Sequence variants of a minibinder against TusA

The starting design is a largely helical, 87-residue minibinder that cannot be placed reliably on its target, the sulfurtransferase TusA from Piscirickettsiaceae.

Target sequence: MKSPFLLDVKKLPCPLPLVKLKKALAEVDIHQQNIQLSVTDKSALKDIPAFCVSQGLVSSVVEDNDAEIVFLISAKG

Starting design: SSNISIEDIKDVMFNLFPSEPLKKVLDKVNSLEELKKYIREFMEKDPSVFSEFFAKTLLKKFDKFEKEGEEGEKEILDWFKVTKENL

Structure prediction before any mutation:
């Protein structure tokens, strides 16, 4: 397993966080490399898990503080 | 000029959310005013196919457009232009 692909989308306006994540998913083989996603908007706590479920991916919150929320996104299974 | 067309906007939205239900709605859209109408109706009927955050953000920009006229319209157009440049 490669080191996580670091995707920092903090302080980017909507919809750029989603644009960047979708591009990363098209380029990263998620079965070989997880994505670590950093966002600032608390709405991501609902939007990112829902998106990951729709794509057959697993997400977990690895950090949630005043500065950022960090997700670890991985392949199912 | 540097303005983005309604057709460019529709292409951006389909690129972000490639779904047939959304495409059918976008095919009816010929202006920002129609976009506002149909997106509001679409979110009431089927919010699961569209990013809630994107839709709420877009509708807030339409509310500003109604209050501020040309300045609000420019904000919507610029928002889609920046998004297109990042696709």
């Amino acid at each position: 397993m490669k080191s996580p692909f670091l995707l920092d989308v903090k302080k980017l306006p909507c919809p750029l966080p989603l644009v960047k994540l979708k591009k990363a998913l098209a380029e990263v083989d998620i079965h070989q490399q997880n994505i670590q996603l950093s966002v600032t908007d608390k709405s991501a706590l609902k939007d990112i898990p829902a998106f990951c479920v729709s794509q057959g991916l697993v997400s977990s919150v690895v950090e949630d503080n005043d500065a950022e929320i960090v997700f670890l996104i991985s392949a199912k299974g | 000029s540097s303005n983005i067309s309604i057709e460019d906007i529709k292409d951006v939205m389909f690129n972000l959310f490639p779904s047939e239900p959304l495409k059918k709605v976008l095919d009816k859209v010929n202006s920002l005013e129609e976009l506002k109408k149909y997106i509001r109706e679409f979110m009431e009927k089927d919010p699961s196919v569209f990013s809630e955050f994107f839709a709420k953000t877009l509708l807030k920009k339409f509310d500003k457009f109604e209050k501020e006229g040309e300045e609000g319209e420019k904000e919507i157009l610029d928002w889609f232009k920046v998004t297109k440049e990042n696709l």

All structures and binding changes are computed rather than measured, reflecting how each variant's predicted interface is rated. Each round mutates the working design, the best so far, and is judged against it.

1. A55T: predicted binding improves greatly over the starting design, and the variant becomes the working design. The binder now has a well-defined position, yet T55, in helix 4, makes no stable contact with TusA. Threonine adds a hydroxyl and a methyl group, but the contacts do not explain why this helps.

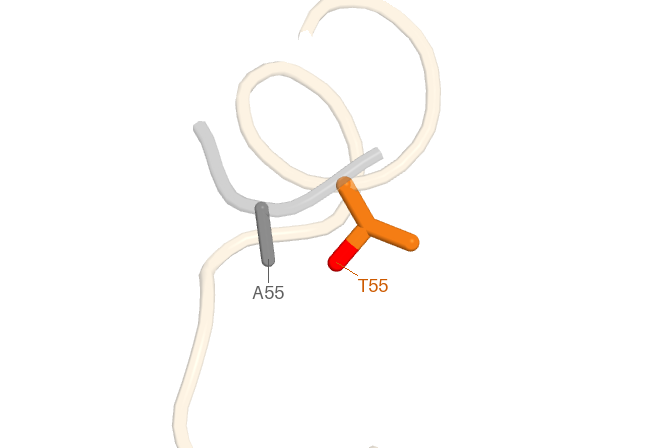
The A55T site, with the old side chain in gray and the new one in orange; target residues, blue where drawn, are too distant to appear. In every panel, a dashed line is a polar contact in that particular model; a bond that most other predictions lack is treated as absent in the text.

2. When introduced into this binder, D46E severely impairs predicted binding and is dropped. Binder loop residue D46 has no lasting target contact, but with glutamate the complex becomes uncertain. Since the charge is unchanged, the loop itself may need the shorter side chain.

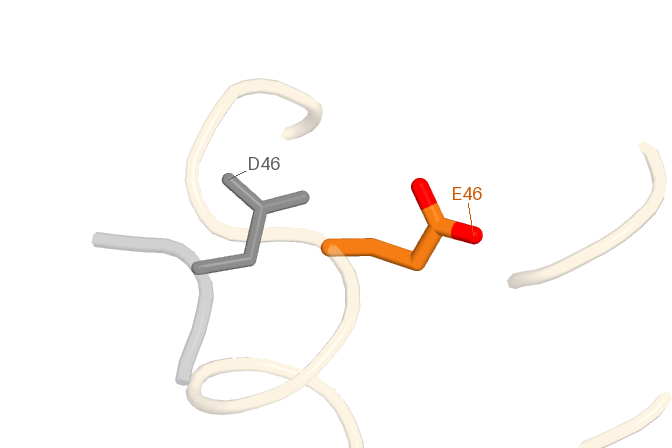
The D46E site, with no target residue near enough to draw.

3. The binder bearing T57M is predicted to fall far short of the working design, so threonine stays. T57 in helix 4 rests against target C14, whereas the methionine variant has no reliable placement. The longer side chain may not fit this space.

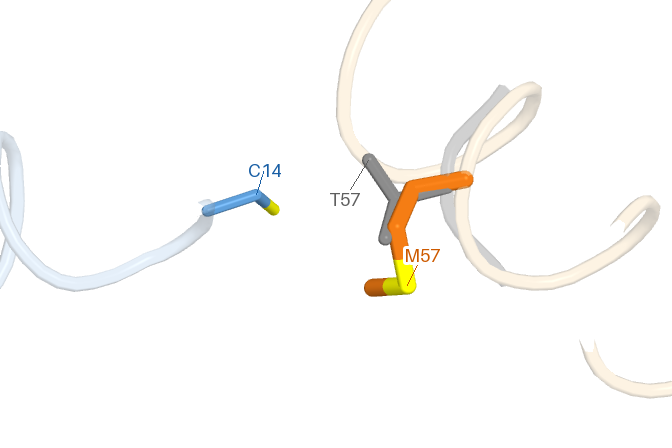
T57M overlaid on the earlier design's pose, beside target C14.

4. In predicted binding, the K56R variant is improved, and the mutation is carried forward. Both lysine and arginine at this helix 4 position form a salt bridge with target D41. Arginine's flat guanidinium group may pair with the carboxylate more favorably than lysine's amine does.

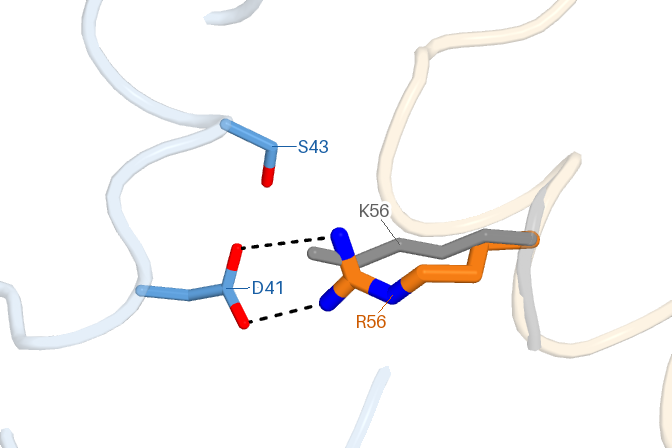
K56R with target D41 and S43.

5. D46E: predicted binding again deteriorates sharply, now against a working design containing R56. Aspartate still has no stable target contact, and glutamate again leaves the binder's position unresolved. D46 is retained, although the contacts do not account for its importance.

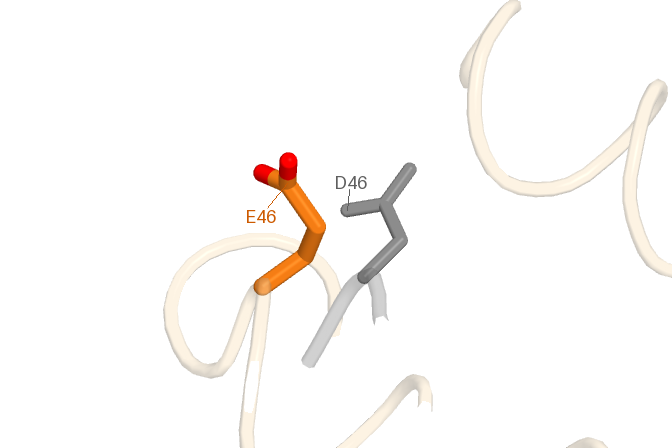
Close-up of D46E, with no target residue in range.

6. Introduced into the R56 design, T57M again greatly impairs modelled binding and is set aside. The complex in which binder T57 meets target C14 gives way to an uncertain one, consistent with limited room beside the cysteine.

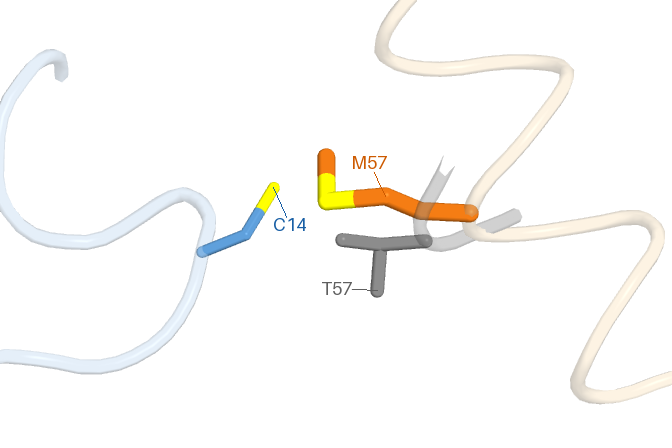
T57M and target C14, with the variant superposed on the earlier pose.

7. The binder bearing L16Y is predicted to underperform the working design by a wide margin, so leucine is kept. Binder L16, in helix 1, lies against target P15 and has a backbone hydrogen bond with target K22. The tyrosine variant cannot be positioned confidently, perhaps because its large, polar-tipped ring suits this nonpolar patch poorly.

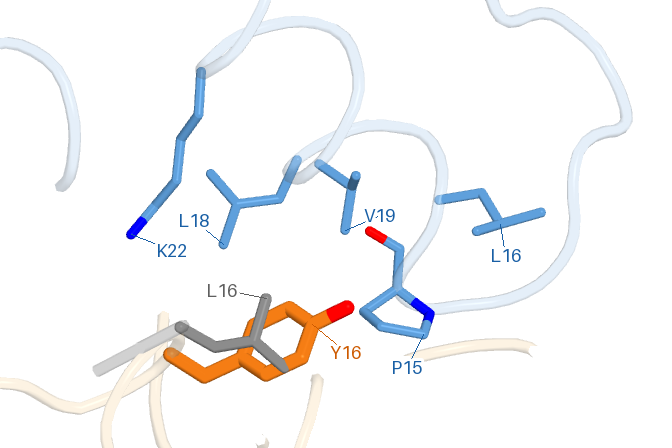
L16Y overlaid on the earlier pose, among target P15, L16, L18, V19 and K22.

8. As for expected binding, the L87D variant is strongly impaired and is discarded. The binder's terminal L87 makes a hydrophobic contact with target V19, and with aspartate no dependable arrangement emerges. A short, charged side chain is probably a poor partner for valine.

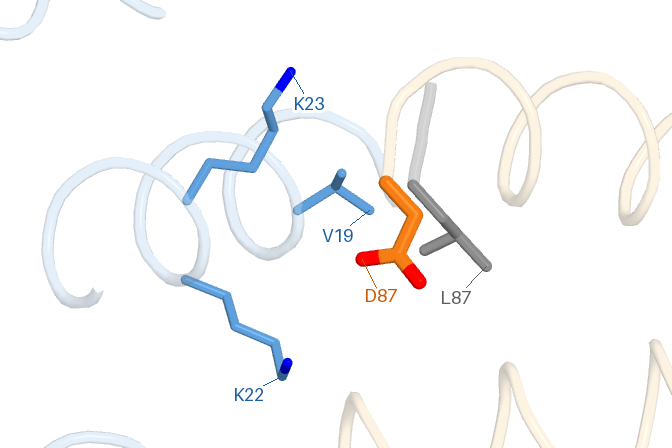
L87D with target V19, K22 and K23.

9. R56S: computed binding deteriorates greatly versus the working design, which keeps arginine. Serine loses the salt bridge to target D41, makes no stable contact of its own, and the binder shifts. Binder N15 and L16 lose their backbone hydrogen bonds with target K22, binder L16 moves from target P15 to V19, and binder V49 meets target A50 and S54. The salt bridge may therefore help hold the whole interface in register.

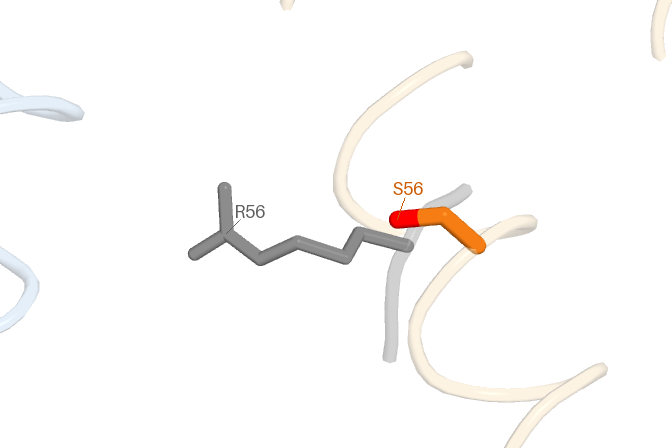
R56S with the old binder overlaid on the new pose and no target residue in range.

10. When introduced into this binder, F17S severely weakens predicted binding and is not retained. F17, in the loop after helix 1, sits against target L18, while the serine variant has no clear binding position. Serine presumably lacks the nonpolar surface needed to cover that leucine.

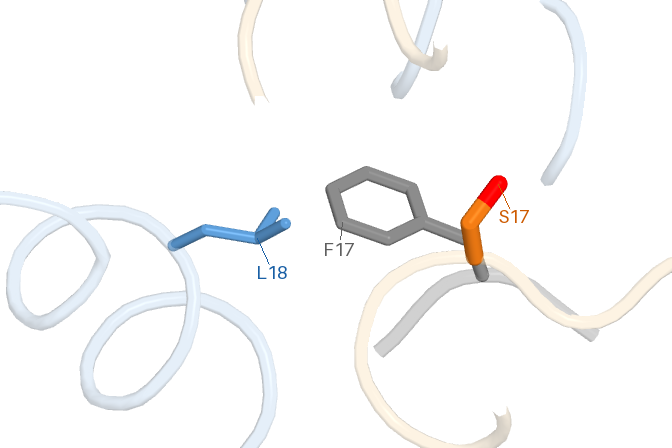
F17S superposed on the earlier pose, beside target L18.

11. The binder bearing L16K ranks far below the working design in predicted binding, and leucine remains. Its contacts with target P15 and K22 give way to an ill-defined complex. Taken with L16Y, this suggests that the site prefers an aliphatic side chain to a charged or bulky aromatic one.

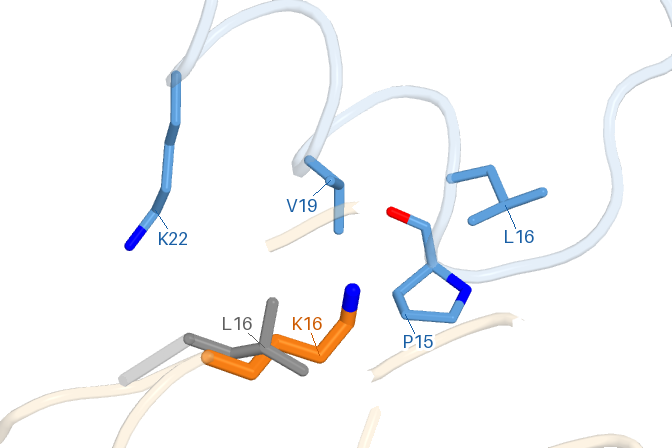
L16K overlaid on the earlier pose, with target P15, L16, V19 and K22.

12. In modelled binding, the S51Y variant is heavily impaired and is dropped. S51, in the loop before helix 4, nestles against target D47, but with tyrosine the placement becomes unreliable. There may be too little room for a ring.

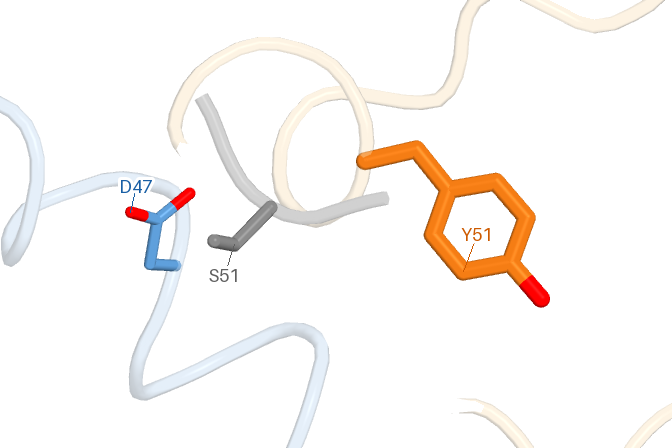
S51Y superposed on the earlier pose, beside target D47.

13. N15E: predicted binding deteriorates sharply versus the working design, so asparagine stays. N15 in helix 1 has a backbone hydrogen bond with target K22, and the glutamate variant finds no convincing position. An acid might seem a natural partner for lysine, and this backbone contact alone does not explain the loss.

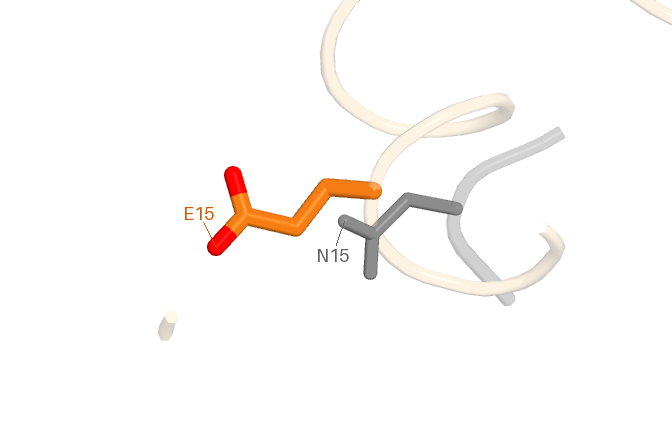
The N15E site, with no target residue near enough to draw.

14. When introduced together, M43I/K81A improve predicted binding, and both enter the working design. Neither binder position 43 in helix 3 nor 81 in helix 5 contacts TusA consistently, before or after. An effect on the binder's own fold is plausible, as alanine favors helices, but neither mutation can be credited separately.

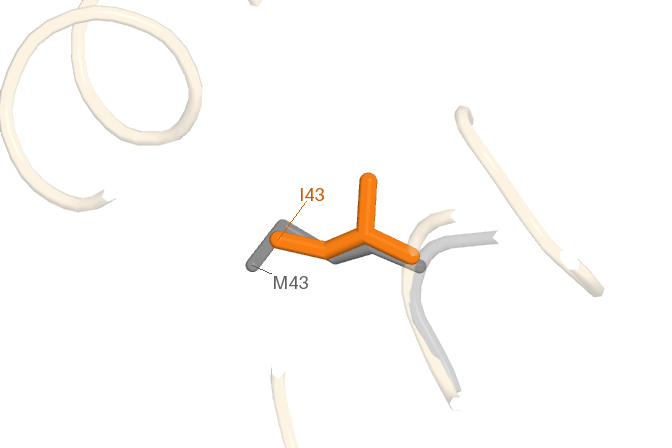
The M43I site of M43I/K81A, with no target residue in range.

15. The binder bearing S51K/T57V is predicted to do far worse than the working design, and neither mutation is kept. Binder S51 and T57 touch target D47 and C14, respectively, whereas the double variant cannot be placed reliably. Lysine may be too long despite its complementary charge, or threonine's hydroxyl may matter, but the pair does not separate these possibilities.

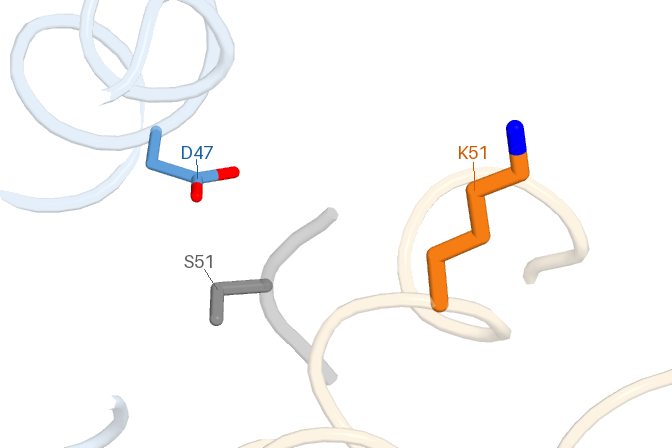
The S51K site of S51K/T57V overlaid on the earlier pose, with target D47.

16. In predicted binding, the L59K variant is essentially unchanged, and the working design keeps leucine. Neither side chain at this helix 4 position has a lasting target contact, which may be why the added charge is tolerated.

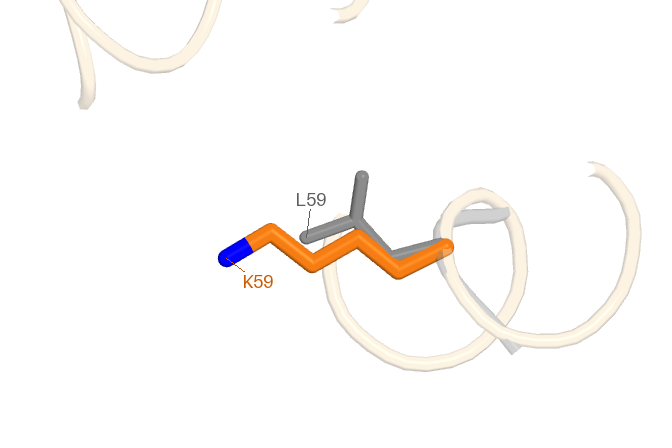
The L59K site, with no target residue near enough to draw.

The best design overall carries M43I/A55T/K56R/K81A. It has a confidently modelled interface and ranks far above the start in predicted binding.

Final design: SSNISIEDIKDVMFNLFPSEPLKKVLDKVNSLEELKKYIREFIEKDPSVFSEFFTRTLLKKFDKFEKEGEEGEKEILDWFAVTKENL

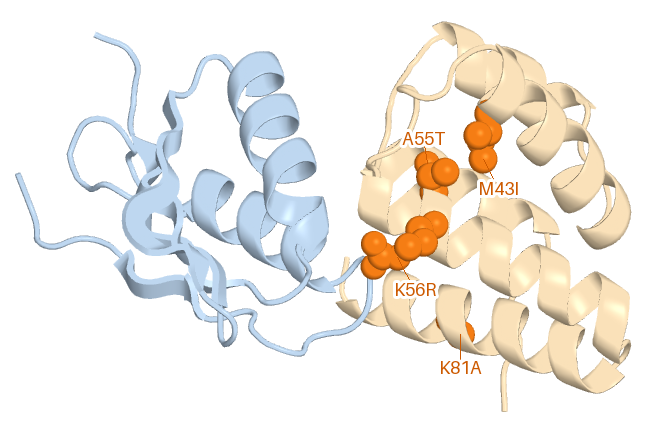
The final complex, with the target pale blue, the binder pale orange and side chains that differ from the start as orange spheres.

The predictions favor a binder that covers the largely nonpolar target stretch from P13 to V19. Binder F53, F54, T57 and W79 gather around target C14, with W79 hydrogen bonding to its backbone, while binder L16, W79 and T83 meet target P15. Of these, only positions 16 and 57 are tested by mutation. Hydrophobic side chains are favored at binder L16, F17 and L87, facing target P15, L18 and V19. On the polar side, binder position 56 calls for a long, positive side chain, preferably arginine, to reach target D41. Backbone hydrogen bonds link binder N15 and L16 to target K22, binder N86 to target K23, and binder E52 and F53 to target D47.

The predictions also favor keeping binder S51 and T57 small, and retaining T55, D46 and the I43/A81 pair despite their lack of stable target contacts. They argue against polar or charged replacements at the hydrophobic contacts, bulk at binder positions 51 and 57, glutamate at 15 or 46, and loss of the salt bridge at 56.